Engineer: The target is a type III secretion protein from Desulfovibrionaceae.

Target sequence: MSVGYPLAPLLRVREFREEAAKNAVRAAERAVAEAEAETERRRAELARYAVWREEEAERRYAAIMGASLSLKEVDEFKAGLGALADGELQRREAMDRAEEEAGRCREALSQARDAARRAQHETAKILAHRDIWREEARREAERLEDVEMEEFRTLPPQGTEED

Starting minibinder: SADPEFLSLLKNAYAALVKLLRQAAQGENSPTHRDHLRIAKDETRDAIPYGEELFPGNADIQAVLAMMKEALS

Folding the sequences together gives this model.
Amino acid sequence: MSVGYPLAPLLRVREFREEAAKNAVRAAERAVAEAEAETERRRAELARYAVWREEEAERRYAAIMGASLSLKEVDEFKAGLGALADGELQRREAMDRAEEEAGRCREALSQARDAARRAQHETAKILAHRDIWREEARREAERLEDVEMEEFRTLPPQGTEED
Amino acid sequence: SADPEFLSLLKNAYAALVKLLRQAAQGENSPTHRDHLRIAKDETRDAIPYGEELFPGNADIQAVLAMMKEALS
């Protein structure tokens, strides 16, 4: 007959915390995946726009090749090219913001993994103590059985069944 | 508010700590009690500020924390 491990309720709290920390890691992993996918979408959009902008700028230069432009027409041409450049800058800024968000998600994942490691370590401490406690309880039970067997050897023989 | 299952587990763990600290104060001797007592004292010292900060309105938790403070002293 052994007494139950006296800190079993504490082990259950640690196991609960460990499972919660593992769930937080999984949630953080999903957040990183989503943020990295968004970064890739923004990178692809920027790349497509950059190709289009180069081609559009060439078309606009070709349209004025050999023409005499007024000062107003030169200003309008320059403003148009500036708007193309602004569009590319805006797309680069969107990609940069997506990369910054992915960085924040990766930091949160690193923090969640650290928390899960600490929770696992705390559970392991209690498990190691439980193993020591169980071994001592087993040795005590064996000592008690040895004493009882010694008492049986010193008693008169129990009657045999006689028909 | 906190998960009721977690609060029940936490209350039971705190009660087990109080029980072990009280057994040590009554002079109970066992080959394993020294490790139990060290763990119980460390966990009790950590649990008091945790419970006070996170569950100030939970009467069951606050009652067990008061018992823990008394048992630790």

Analyst: The structures and binding outcomes here are all computed, not measured.

Engineer: The first step is Glu5Arg + Phe6Leu, at binder helix 1 residues that rest against target Phe16. What happens to binding?

Analyst: Predicted binding decreases, so the start remains the running best. Both replacements still meet Phe16, and binder His36 gains a hydrogen bond to target Trp133. These contacts don't explain the drop.

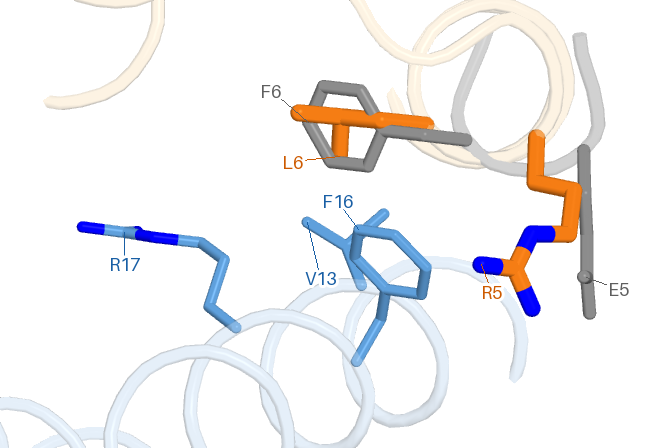
Glu5Arg + Phe6Leu near target Val13, Phe16 and Arg17, with old side chains gray, new ones orange and target residues blue. The close-ups each come from a single predicted structure, whose polar contacts are dashed; a bond that most other predictions lack is treated as absent in the text.

Engineer: Binder Leu10 packs against target Val13, while Pro31 has no regular partner. Does Leu10Asp + Pro31Met hold on as well?

Analyst: No, it is predicted to hold far less well, with no reliable placement. Putting a charge against a hydrophobic side chain is a plausible cause.

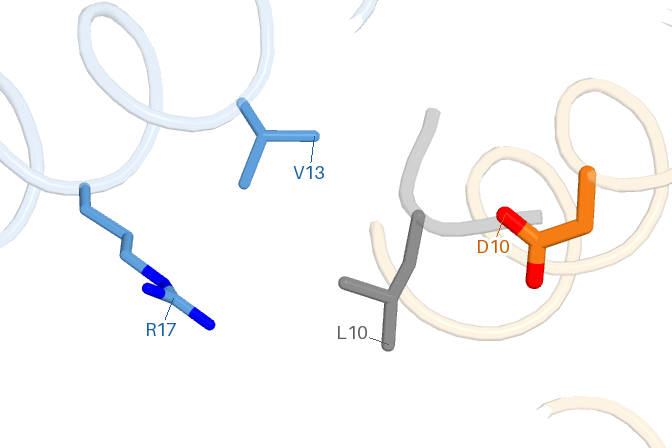
Leu10Asp overlaid on the earlier pose, near target Val13 and Arg17.

Engineer: Would Phe6Glu + Asp35Val improve the binder? Phe6 contacts target Phe16, and Asp35, in helix 2, grazes target His129.

Analyst: Probably not; predicted binding looks about the same, so neither is kept. Glu6 still meets Phe16 and adds a salt bridge to target Arg17, perhaps offsetting the lost ring. Val35 only brushes target Ile132.

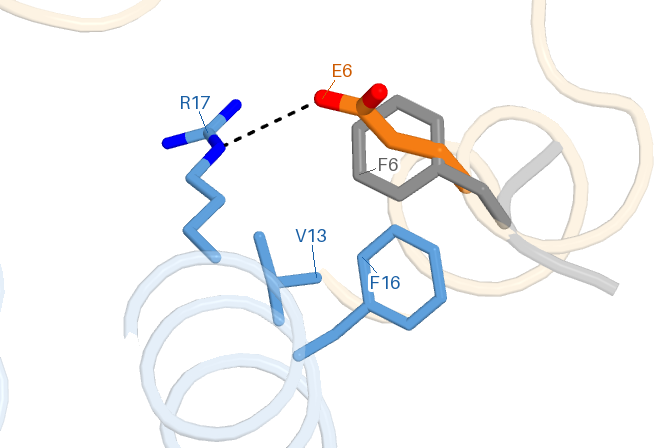
Phe6Glu near target Val13, Phe16 and Arg17.

Engineer: Predict target engagement for Ala16Gln + Asp35Asn. Binder Ala16 sits against target Pro9, and Asp35 skims target His129.

Analyst: Probably weaker. Gln16 contacts target Pro6 and Pro9 and hydrogen-bonds to the Pro6 backbone, while Asn35 grazes target Ile132. Binder His36 loses its hydrogen bond to His129, so the longer glutamine may disturb the fit.

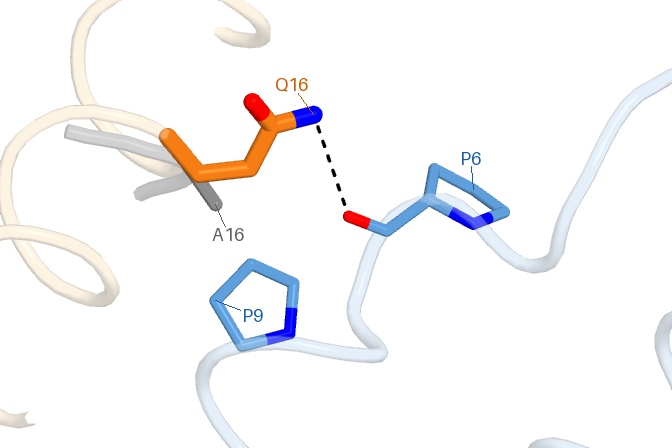
Ala16Gln near target Pro6 and Pro9.

Engineer: Binder Glu5 leans on target Phe16, and Asn12 brushes target Pro9. Does Glu5Phe + Asn12Met sacrifice binding strength?

Analyst: Yes, predicted strength falls. Phe5 finds no lasting contact, and Met12 only skims target Pro9 and Arg12. The added hydrophobic surface apparently goes unused.

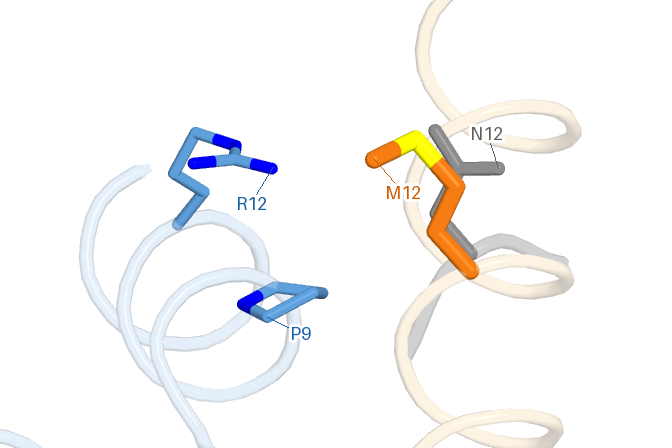
Asn12Met near target Pro9 and Arg12.

Engineer: Leu10Ile + Ile39Ser: keep or toss? Binder Leu10 meets target Val13, and Ile39, in helix 2, lies against target Leu7 and His129.

Analyst: Toss; predicted binding worsens sharply, and the docking becomes uncertain. Serine probably leaves a gap beside Leu7, though isoleucine's different branching at position 10 could also matter.

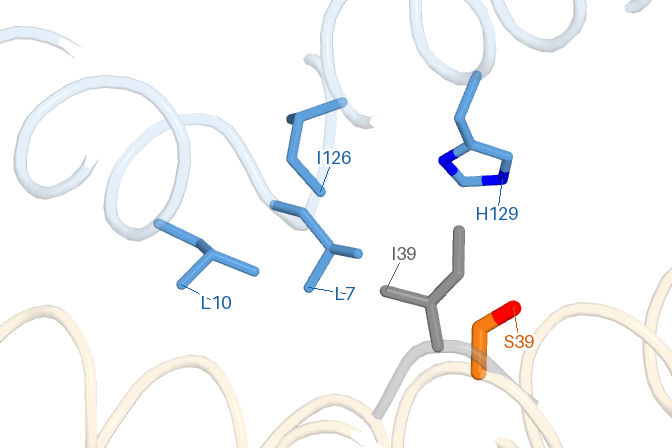
Ile39Ser overlaid on the earlier pose, near target Leu7, Leu10, Ile126 and His129.

Engineer: Binder Asp3 grazes target Phe16, and Glu5 packs against it. What does Asp3Asn + Glu5Ala do to binding?

Analyst: Predicted binding decreases. Asn3 still grazes the ring, but Ala5 loses contact, probably because it is too short. The hydrogen bond from binder His36 to target His129 also disappears.

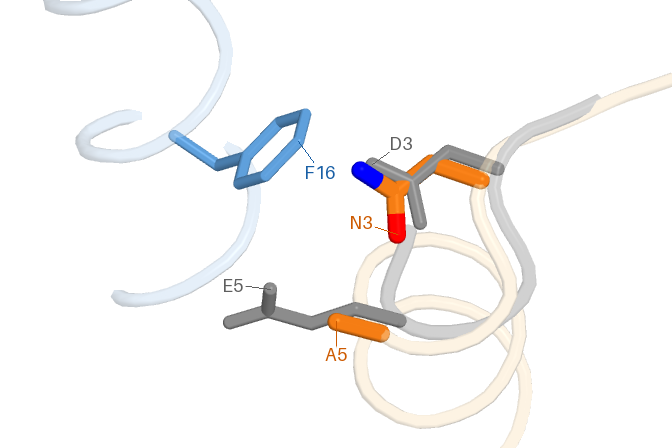
Asp3Asn + Glu5Ala near target Phe16.

Engineer: Does Phe6His + Leu17Tyr hold on as well? In helix 1, Phe6 contacts target Phe16, and Leu17 hardly reaches target Leu7.

Analyst: Yes, and even better in the prediction, making it the running best. His6 keeps the Phe16 contact, while Tyr17 covers target Leu7 and Leu10. Binder His36 gains Leu7 but loses its hydrogen bond to target His129, and Ala13 leaves target Leu10. Tyrosine's broader coverage may help, though neither mutation is tested alone.

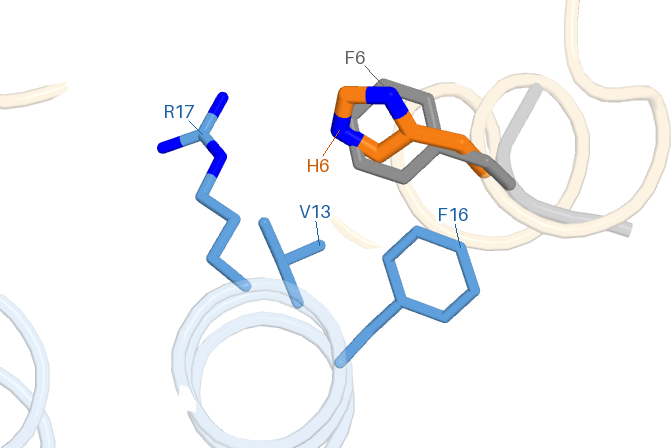
Phe6His near target Val13, Phe16 and Arg17.

Engineer: Would Ala16Met + Asp46Ser improve on that? Binder Ala16 touches target Pro9, and Asp46, in helix 2, has no consistent contact.

Analyst: Probably not; it looks far worse, with no dependable predicted pose. Methionine may be too bulky beside Pro9.

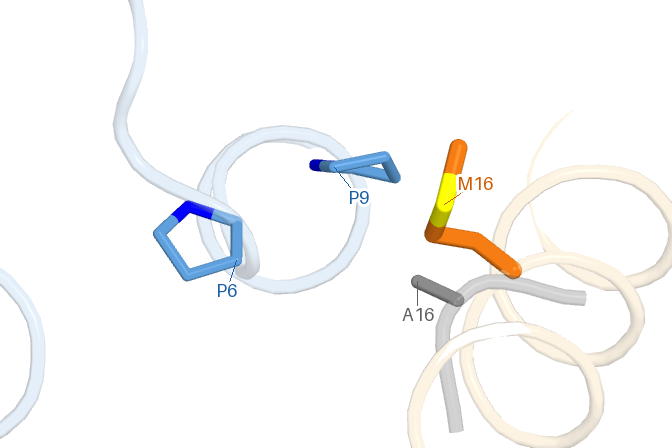
Ala16Met near target Pro6 and Pro9.

Engineer: Predict engagement for Leu9Phe + Ala16Ser. Binder Leu9 rests on target Arg12 and Phe16, and Ala16 on target Pro9.

Analyst: Probably much weaker, and the binder has no clear placement. The ring may crowd its neighbours, or serine's hydroxyl may suit the nonpolar proline poorly.

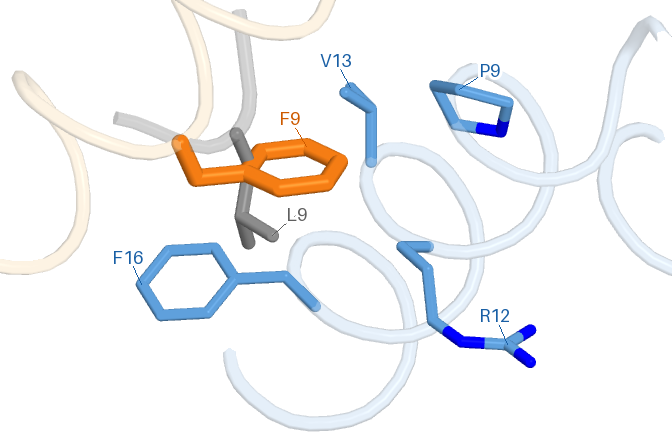
Leu9Phe overlaid on the earlier pose, near target Pro9, Arg12, Val13 and Phe16.

Engineer: Binder Asp35 now packs against target His129, and Ile39 against target Leu7 and His129. Does Asp35Glu + Ile39Glu sacrifice strength?

Analyst: Yes, the predicted loss is large, with no trustworthy pose. Burying a carboxylate beside Leu7 is probably costly.

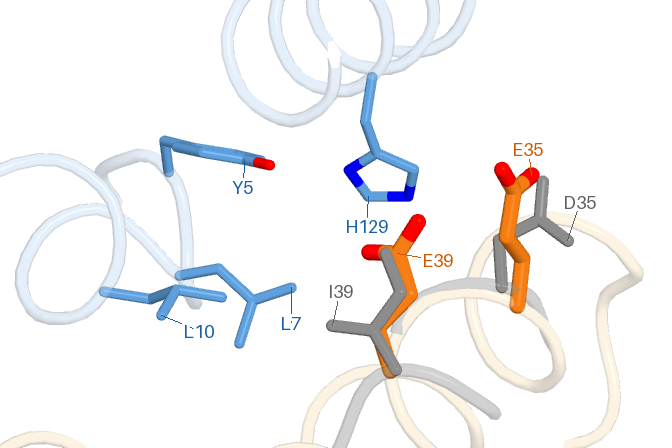
Asp35Glu + Ile39Glu overlaid on the earlier pose, near target Leu7, Leu10 and His129.

Engineer: His33Phe + His36Asn, in helix 2: keep or toss? His33 has no regular partner, while His36 contacts target Pro6, Leu7 and Trp133.

Analyst: Keep; predicted binding improves, giving a new running best. Phe33 makes no steady contact, but Asn36 and binder Asp35 both hydrogen-bond to target His129, which may explain the gain. Helix 1 contacts shift too: Asn12 packs against target Pro9, Ala13 trades Pro9 for target Leu10, and Tyr17 loses its packing on both leucines.

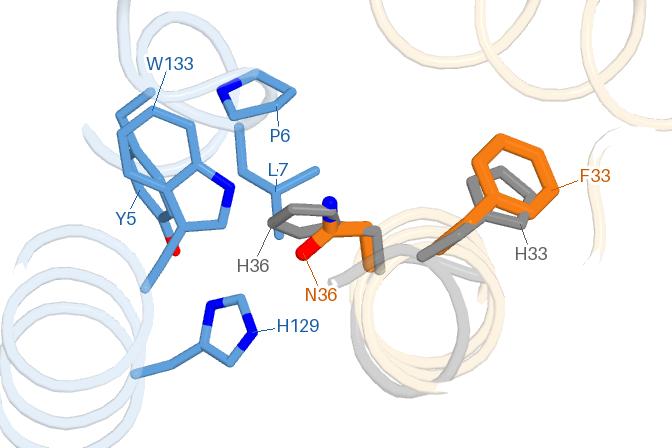
His33Phe + His36Asn near target Pro6, Leu7, His129 and Trp133.

Engineer: Binder Ile39 meets target Leu7 and His129. Asp46 now has a salt bridge to target Arg14 and a backbone hydrogen bond with target Arg17. What happens with Ile39Trp + Asp46Tyr?

Analyst: Predicted binding decreases greatly. Trp39 keeps its partners and adds target Lys125 and Ile126. Tyr46 lies against both arginines and hydrogen-bonds to Arg17, but the salt bridge is gone. That loss or the extra bulk may outweigh the added contact.

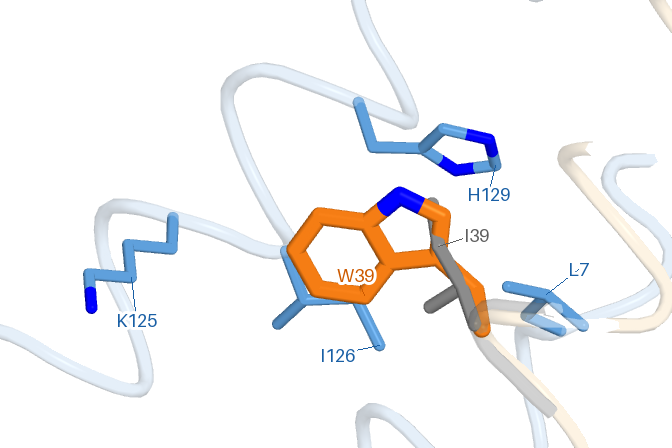
Ile39Trp near target Leu7, Lys125, Ile126 and His129.

Engineer: Does Asn12His + Ala13Arg hold on as well? Binder Asn12 sits against target Pro9, and Ala13 against target Leu10.

Analyst: No, the predicted hold is far weaker and the pose unresolved. Arginine probably overfills alanine's space, and brings positive charge to an arginine-rich surface.

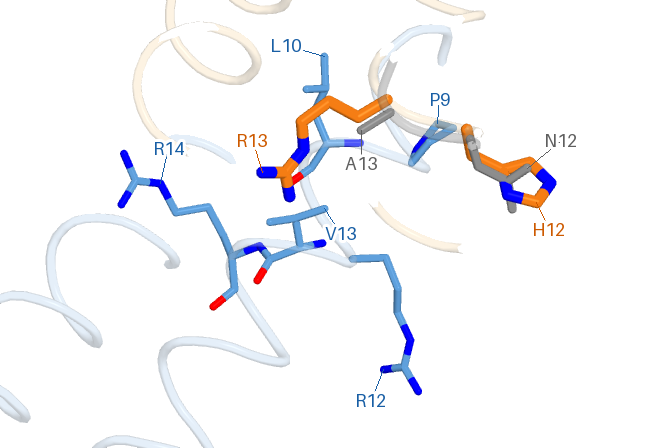
Asn12His + Ala13Arg overlaid on the earlier pose, near target Pro9, Leu10, Arg12 and Arg14.

Engineer: Would Pro4Glu + Asp46Ser make the binder better? Pro4, early in helix 1, has no steady partner, and Asp46 engages target Arg14 and Arg17.

Analyst: Probably, yes; the prediction makes it the running best. Glu4 stays out of regular contact, while Ser46 hydrogen-bonds to both arginines. Binder Phe55, in a loop, reaches target Phe16, and Asn12 leaves target Pro9. A small polar residue apparently serves at 46 without a salt bridge. That points to Ala16Met in the earlier loss, though the background differs.

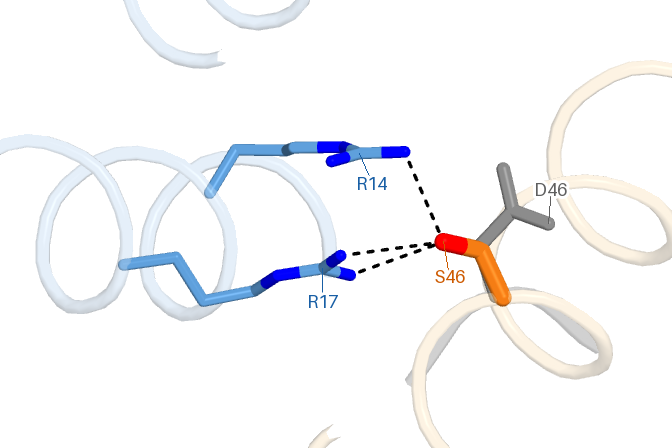
Asp46Ser near target Arg14 and Arg17.

Engineer: Predict engagement for His6Met + Pro49Asp. Binder His6 contacts target Phe16, and Pro49, in helix 2, has no consistent partner.

Analyst: Probably stronger, so this becomes the running best. Met6 keeps the Phe16 contact, and Asp49 gains none. The contacts leave the gain unexplained, though methionine may fit the ring better, or removing proline may steady the helix.

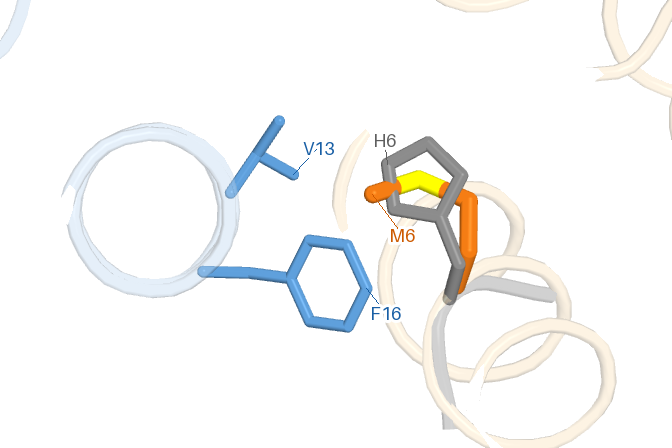
His6Met near target Val13 and Phe16.

Engineer: In helix 2, Glu43 packs against target Leu10 and Ile126 and forms a salt bridge with target Arg14, close to the like-charged target Glu122. Tyr50 rests on target Arg17. Does Glu43Ile + Tyr50Gln sacrifice strength?

Analyst: Yes, predicted strength drops. Ile43 contacts Leu10, Arg14 and Ile126, and Gln50 still meets Arg17. Losing the salt bridge or the aromatic face probably costs more than relieving the repulsion gains.

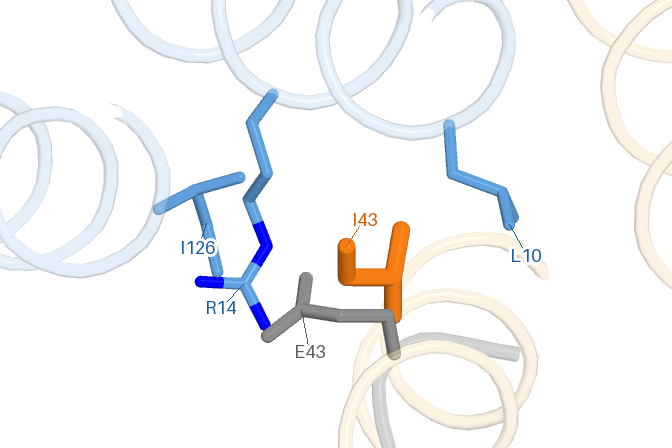
Glu43Ile near target Leu10, Arg14 and Ile126.

Engineer: Which design is best overall?

Analyst: The one carrying Pro4Glu + Phe6Met + Leu17Tyr + His33Phe + His36Asn + Asp46Ser + Pro49Asp. It is predicted to bind far better than the start, with a confidently modelled interface.

Final sequence: SADEEMLSLLKNAYAAYVKLLRQAAQGENSPTFRDNLRIAKDETRSAIDYGEELFPGNADIQAVLAMMKEALS

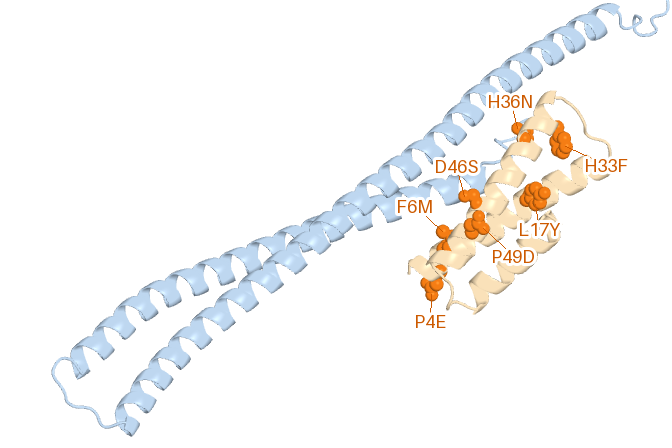
The final complex, with the target pale blue, the binder pale orange and side chains that differ from the start as orange spheres.

Engineer: What does this target want from a binder?

Analyst: The predictions favor surrounding target Phe16 with binder Glu5, Met6, Leu9 and Phe55, with position 6 accepting varied chemistry. They favor small alanines at 13 and 16, against target Leu10 and Pro9, and a medium-sized hydrophobic Ile39 against target Leu7 and His129.

Polar contacts complete the interface: binder Asp35 and Asn36 bond to target His129, Thr32 to target Glu136, Glu43 to target Arg14, and Ser46 to both Arg14 and target Arg17, where binder Tyr50 also packs.

The predictions discourage bulk at binder positions 13, 16 and 39, polar or charged residues at 39, and replacing Glu5, Leu9, Leu10 or Glu43. Since every mutation came with a partner, these preferences remain inferences.